Client: This site mixes acidic and basic side chains with greasy ones. How does a binder cover such a surface without leaving charges buried and unpaired? The target is a gammaproteobacterial helix-turn-helix transcriptional regulator, possibly just one domain of it.

Target sequence: EPKESGGSMKEYLLVPELMEMLRCSRATLYREIRAGRIPKPFRLSRGKSAWHKDDVKRIIEQRRVAANAGQ

Starting nanobody: DVQLQASGGGSVQAGGSLRLSCVASQNLDISYLMGWYRQVPGSQRERVALIWSDITDYAGSVEGRFTISRDNAKNSIYLQMNNLKPEDSAVYYCRALRSGSYWGQGTQVTVSS

Computed backbone of the complex, before any changes:
């Protein structure tokens, strides 16, 4: 039973796009990955790291929770 | 070689609305990060709104007043601007980002008090 799922397969961000979305430097991005606050990217191809839409959504939601955490 | 064409700018009184459109000359993959930026003379371009897939992000100064949307069939994005303020006056640019960056020509928005 063939299913067309091309949108999901194509919906990923590379490093420059994620940096733009998060408004952060490359150094900050990788620091956050090492700390576990941003999930590890998958390898799209040789030398290309990427995040799927589900990871991007989780990153954004975690930032909203952190911003709203009451002190 | 992607060309983006922004339109819909104009002059409006404070409190008014405008809708900007940005059309790509070629079919873009819907996975492109697209957005609207604005610039007043002598300043850096400021991010206004971004859209990727069904995910959107807005500058705090426009949240609740501006809405970015995308029409994949027309290779277009839009910016609906409501409750406009004089500080929204700027040249607005659209952008498509996928490894490289493509910018449209600007469209002037002028909001008078």

Consultant: Every structure and outcome here is computed rather than measured. Numbering is sequential along each chain, with no antibody scheme. Each mutant is built on and compared with the baseline, the best design so far.

Initially, the binder's Y37, R47 and R95 surround target E20, while its L33 and L97 rest against target E17 and E20. The binder's CDR2 meets the target around K53, and its CDR3 reaches target Y12.

Client: If the L50T/W52E/R98Y mutant were made, would it lose its grip?

Consultant: Yes, its predicted grip loosens greatly, and no reliable pose emerges. In the baseline, framework-proximal L50 of CDR2 touches target E20, W52 lies across target E11, Y12, L13, K53 and V56, and R98 in CDR3 hydrogen-bonds to target Y12. Trading a broad ring for an acid is plausibly costly, but the replacements cannot be separated.

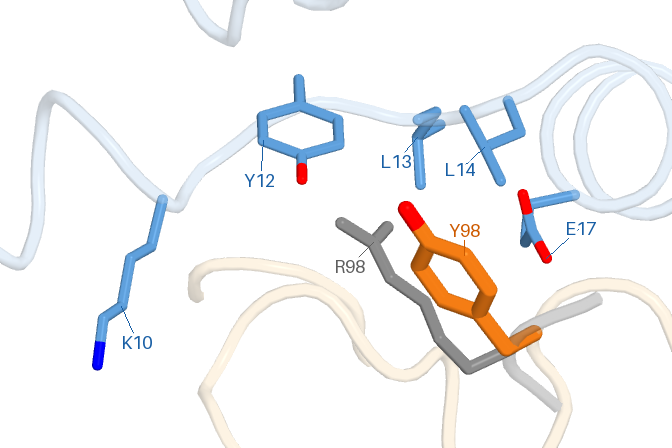
R98Y overlaid on the baseline pose near target Y12 and L14, with the old side chain gray, the new one orange and target residues blue. Dashes in these pictures mark polar contacts in a single prediction; the description keeps to bonds found in a majority of the models.

Client: I'm planning L33V/L97N. What happens to binding?

Consultant: Predicted binding falls sharply. In CDR1, the shorter V33 keeps target E17 but trades E20 for M21. In CDR3, N97 only grazes the two glutamates that leucine covered. Their hydrocarbon stems probably favor a nonpolar cover.

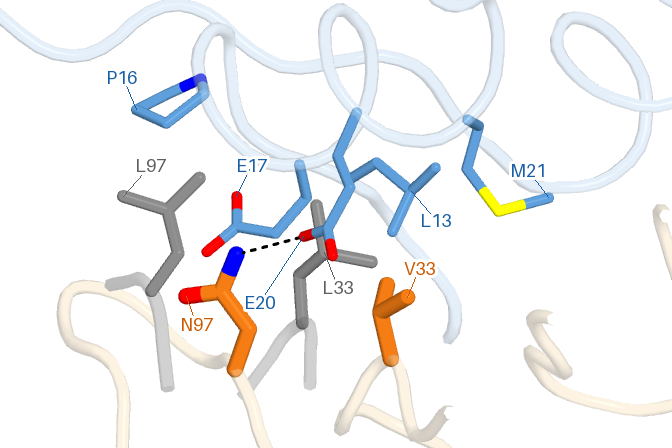
L33V/L97N beside target E17, E20 and M21.

Client: Is it true that W52I/D54Q/A59L leaves binding unaffected?

Consultant: No, computed binding drops steeply, with no dependable pose. These CDR2 replacements remove the W52 ring and the charge that pairs D54 with target K53, and enlarge A59, which scarcely reaches target R23. The first two seem likelier causes.

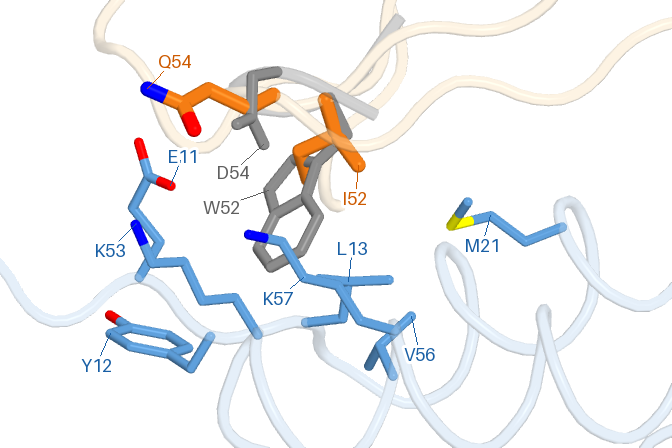
W52I/D54Q near target Y12, L13 and K53.

Client: Is binding diminished in I30S/L97M/S99G?

Consultant: No, it is predicted to be enhanced, and this becomes the baseline. S30 in CDR1 hydrogen-bonds to target E11, where isoleucine had no lasting contact. M97 still covers target E17 and E20, and G99 keeps the backbone hydrogen bond to E17. The binder's D57 also gains a salt bridge to target R63. The new polar contacts may help, but no replacement earns sole credit.

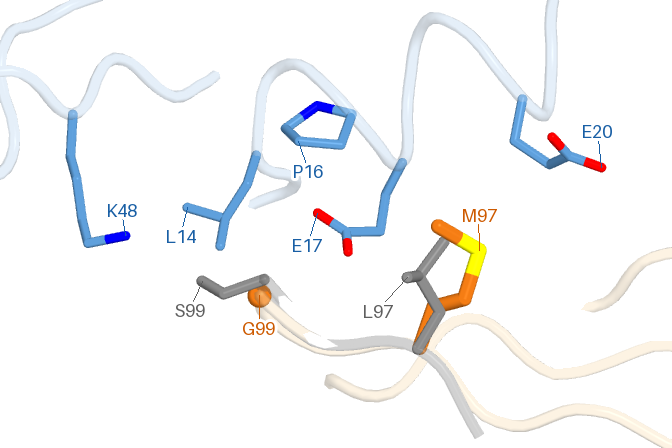
L97M/S99G beside target P16, E17 and E20.

Client: Does S53R/R95V strengthen or weaken the complex?

Consultant: It weakens it greatly in the prediction, leaving no trustworthy pose. The binder's S53 hydrogen-bonds to target E11 and K53, so arginine would bring bulk and positive charge beside a lysine. Valine, meanwhile, cannot replace the salt bridge from R95 in CDR3 to target E20.

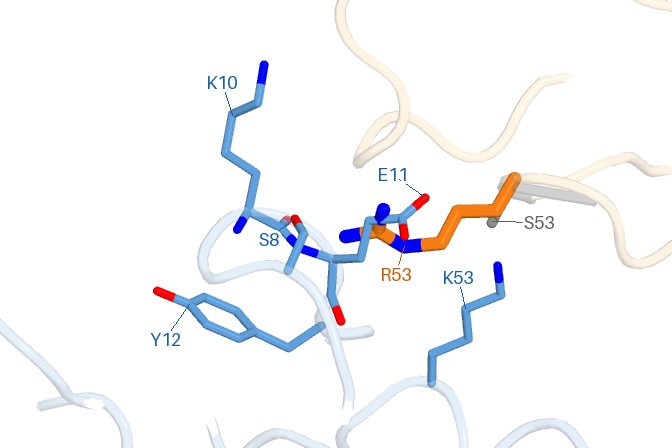
S53R overlaid on the baseline pose near target E11 and K53.

Client: Suppose I say D57Y/M97L/G100Q impairs recognition. True?

Consultant: True, modelled recognition is impaired. Y57 in CDR2 gives up the salt bridge to target R63 and merely brushes R23 and R64. L97 covers the same glutamates as methionine, and Q100 in CDR3 finds no steady partner. An uncompensated loss of the bridge may contribute.

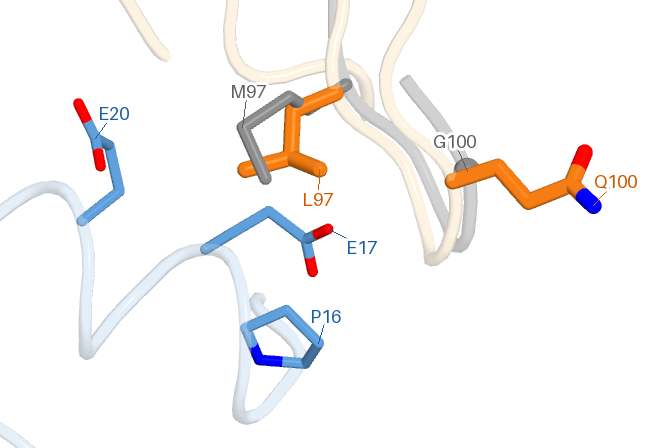
M97L/G100Q near target P16, E17 and E20.

Client: Would L33D/I55Y/G100N lose its grip?

Consultant: Yes, the predicted grip is far looser, and the pose is unresolved. Aspartate would put an acid where L33 meets target E17, E20 and M21, inviting repulsion. Tyrosine may crowd the spot where I55 in CDR2 fits against target V56, K57 and I60. G100 hardly touches the target to begin with.

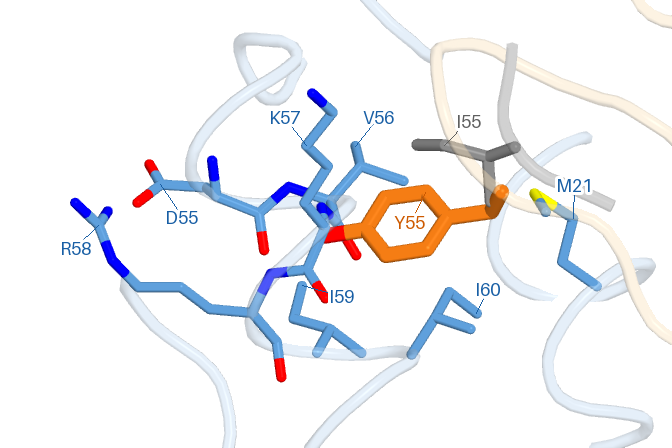
I55Y overlaid on the baseline pose near target V56, K57 and I60.

Client: What happens if I introduce L33I/D57E/G99S?

Consultant: Predicted binding stays about level, so the baseline stands. I33 keeps target E17 and M21, exchanging E20 for L13. E57 leaves target R63 to lie against I60, and S99 preserves the backbone bond to target E17. The binder's D54 gains a bridge to target K57, so losses and gains may cancel.

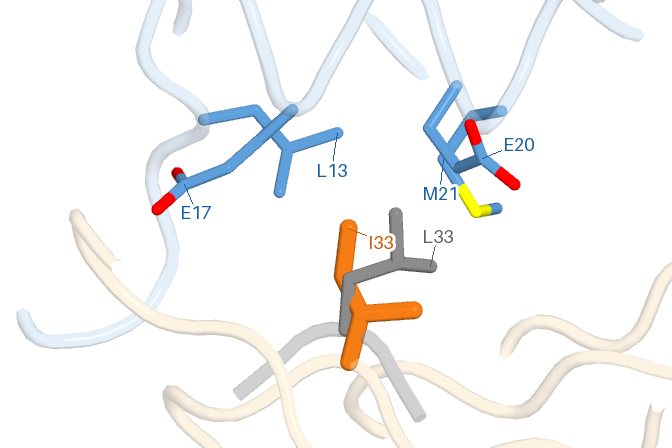
L33I among target L13, E17, E20 and M21.

Client: Would W52F/D57L/R98N leave binding unaffected?

Consultant: Yes, essentially unaffected in the model, and it is not carried forward. F52 reaches the same target residues as tryptophan, suggesting that a smaller aromatic ring can serve. L57 swaps the salt bridge for nonpolar contact with target M21 and I60, while N98 loses the bond to the target's Y12 backbone.

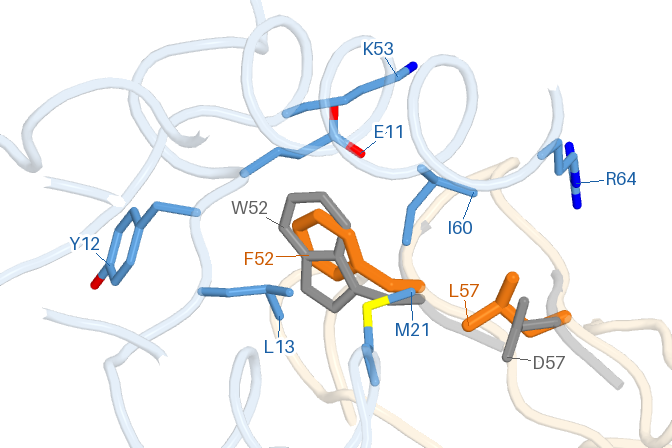
W52F/D57L near target Y12, L13, M21 and I60.

Client: Does D57P/Y58L/R98T diminish binding?

Consultant: Yes, predicted binding is diminished. P57 touches target M21 but loses R63, T98 lets go of target Y12, and position 58 in CDR2 has no steady contact either way. The binder's S30 and G99 also lose their hydrogen bonds to target E11 and E17, so the damage may be spread across the loops.

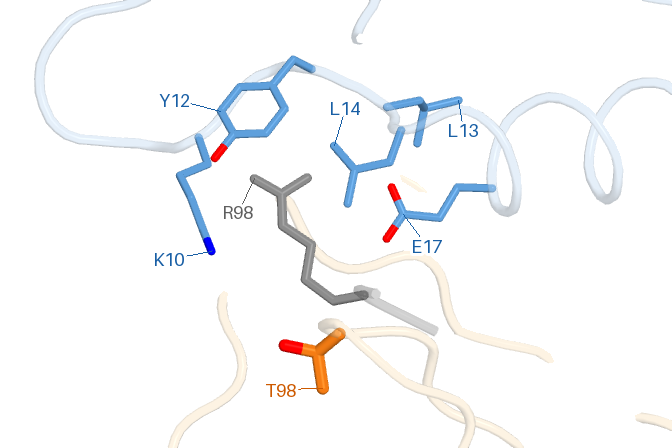
R98T near target Y12, L14 and E17.

Client: Does W52L/R95N make the complex stronger or weaker?

Consultant: Much weaker, by prediction. L52 retains only target L13 from the patch that tryptophan spanned, and N95 no longer engages target E20. The binder's D57 loses its bridge too. Greasiness without a flat ring seems a poor substitute at 52, though the lost charge at 95 confounds that reading.

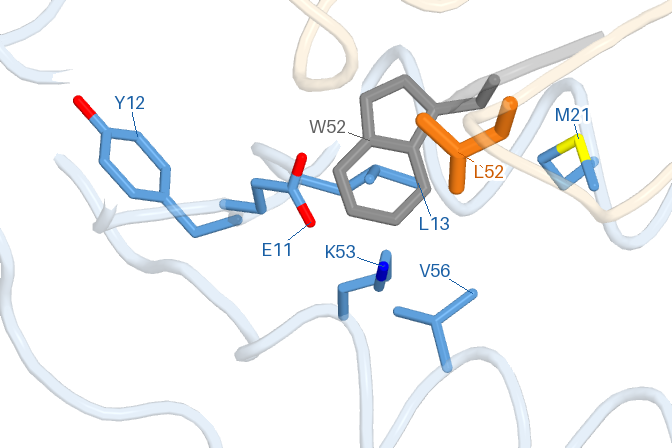
W52L near target Y12, L13, K53 and V56.

Client: R95H/R98I would impair recognition. Is that so?

Consultant: It is; computed recognition suffers badly. H95 touches target E20 without a salt bridge, as expected of a shorter, mostly neutral side chain. I98 loses the bond to target Y12, and the binder's Y37 no longer packs against E20. Contact alone apparently cannot replace charge pairing there.

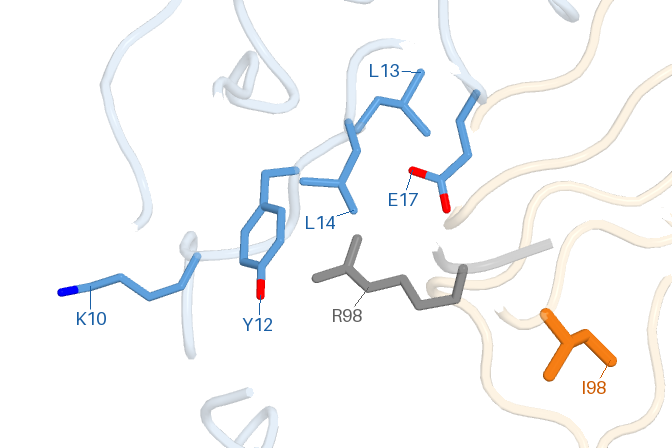
R98I near target Y12, L13 and L14.

Client: If S31N/D57L were made, would its grip slip?

Consultant: No, its predicted grip tightens, making it the new baseline. N31 in CDR1 hydrogen-bonds to the backbone of target K10 and Y12, where serine had no steady partner. L57 again trades target R63 for M21 and I60. Exposed salt bridges compete with water, so covering hydrophobic surface may be a fair exchange, although both replacements share the credit.

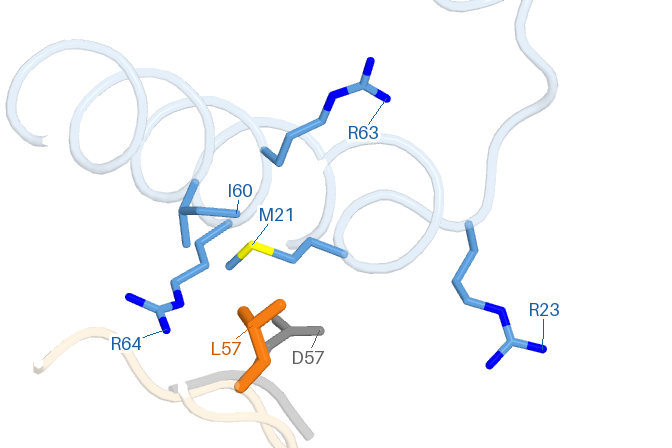
D57L near target M21, I60 and R63.

Client: I'm considering L33T/W52S. What does binding do?

Consultant: Predicted binding decreases greatly. T33 holds target E17 but loses E20 and M21, and S52 only skims target L13 and M21. Both side chains are smaller and more polar, probably leaving the central nonpolar surface poorly covered.

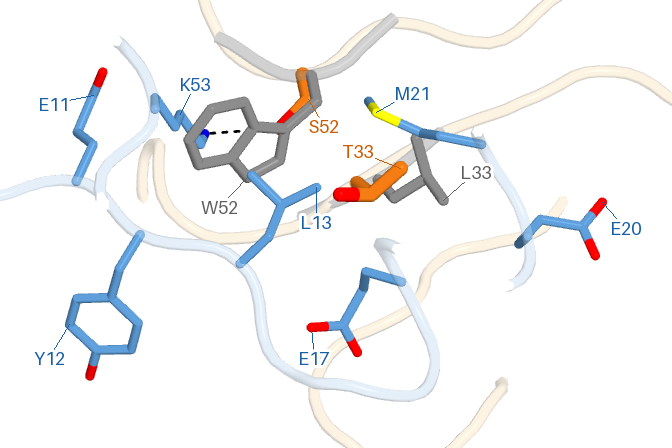
L33T/W52S near target L13, E17, E20 and M21.

Client: Is binding indifferent to L33T/L50N/D54G?

Consultant: No, modelled binding drops. T33 loses target E20, N50 retreats from target E20 and M21, and G54 forfeits the bridge to target K53. The binder's R47 also loses its bond to the E20 backbone. The fall is milder than with L33T/W52S, which hints at the value of keeping W52.

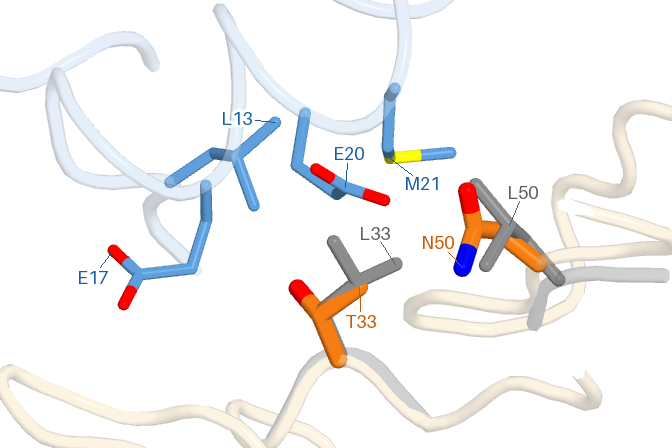
L33T/L50N beside target E17, E20 and M21.

Client: Is binding reduced in S53P/D54I/R95H?

Consultant: Yes, predicted binding is severely reduced, and no credible pose remains. Proline removes the binder's S53 hydroxyl, near target E11 and K53, and constrains CDR2. The other replacements remove the charged partners of target K53 and E20. Any of these could matter.

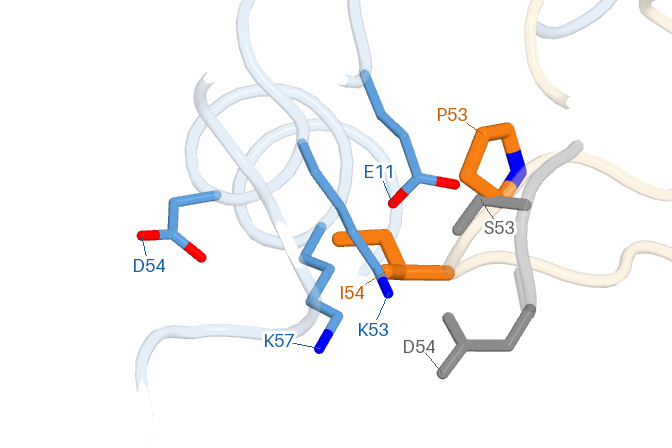
S53P/D54I overlaid on the baseline pose near target E11, K53 and K57.

Client: Does N31H/R98Y strengthen or weaken the complex?

Consultant: Neither, according to the prediction, so the baseline is kept. H31 retains the bond to the target's K10 backbone and rests against E11 and Y12. Y98 hydrogen-bonds to target Y12, covers Y12 and L14 as arginine did, and adds a backbone bond to E17. Position 98 seems not to need a charge, and the failure of L50T/W52E/R98Y more likely lies in CDR2.

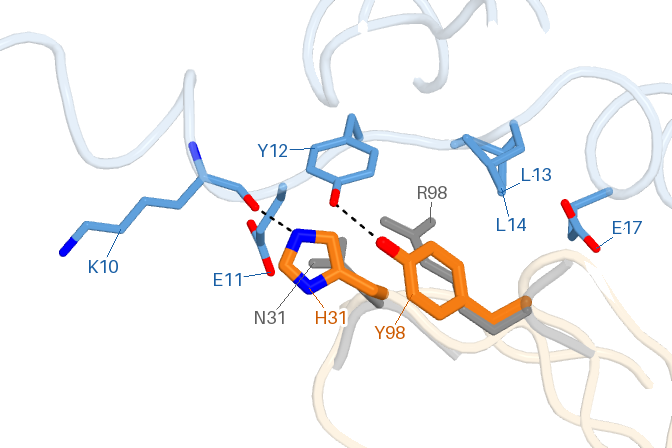
N31H/R98Y near target K10, E11, Y12 and L14.

Client: And the claim that L33W/R98L impairs recognition?

Consultant: True, predicted recognition is greatly impaired. W33 touches target E20 and M21 but loses E17, and L98 abandons target Y12 and L14. The binder's N31 and M97 lose their contacts with target Y12 and E20 respectively. The bulky ring may displace its neighbors, but its effect is not isolated.

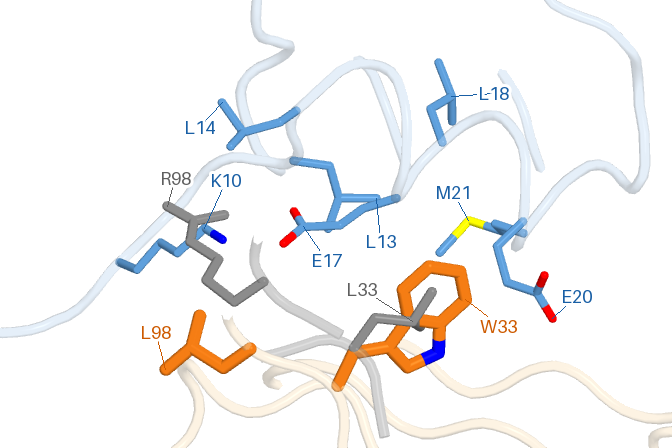
L33W/R98L near target L14, E17, E20 and M21.

Client: Which design comes out best overall?

Consultant: The one carrying I30S/S31N/D57L/L97M/S99G. It is predicted to bind far better than the start, with a confidently modelled interface.

Final sequence: DVQLQASGGGSVQAGGSLRLSCVASQNLDSNYLMGWYRQVPGSQRERVALIWSDITLYAGSVEGRFTISRDNAKNSIYLQMNNLKPEDSAVYYCRAMRGGSYWGQGTQVTVSS

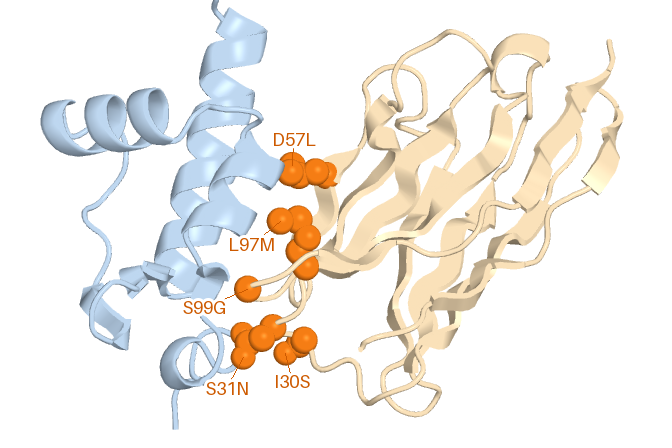
The whole final complex, with the target pale blue, the binder pale orange and side chains that differ from the start as orange spheres.

Client: So what does this target want from a binder?

Consultant: The predictions favor an aromatic ring at binder position 52, over target Y12, L13 and V56, and arginine at 95, paired with target E20 alongside the framework's Y37 and R47. They favor medium-sized hydrophobic side chains at 33, 50 and 97 against the target's E17, E20 and M21 surface, with I55 on target V56 and L57 on target M21 and I60.

Around that core, they favor hydrogen-bonding residues at 30, 31 and 53 for the target's K10 to Y12 stretch, and an acid at 54 for target K53. At 98, arginine and tyrosine both reach target Y12, while asparagine is tolerated in one combination.

They disfavor losing the ring at 52 or the charge at 95, making 33 smaller, polar or very bulky, and putting aliphatic residues at 98. Because every mutant combines replacements, each of these preferences is an inference.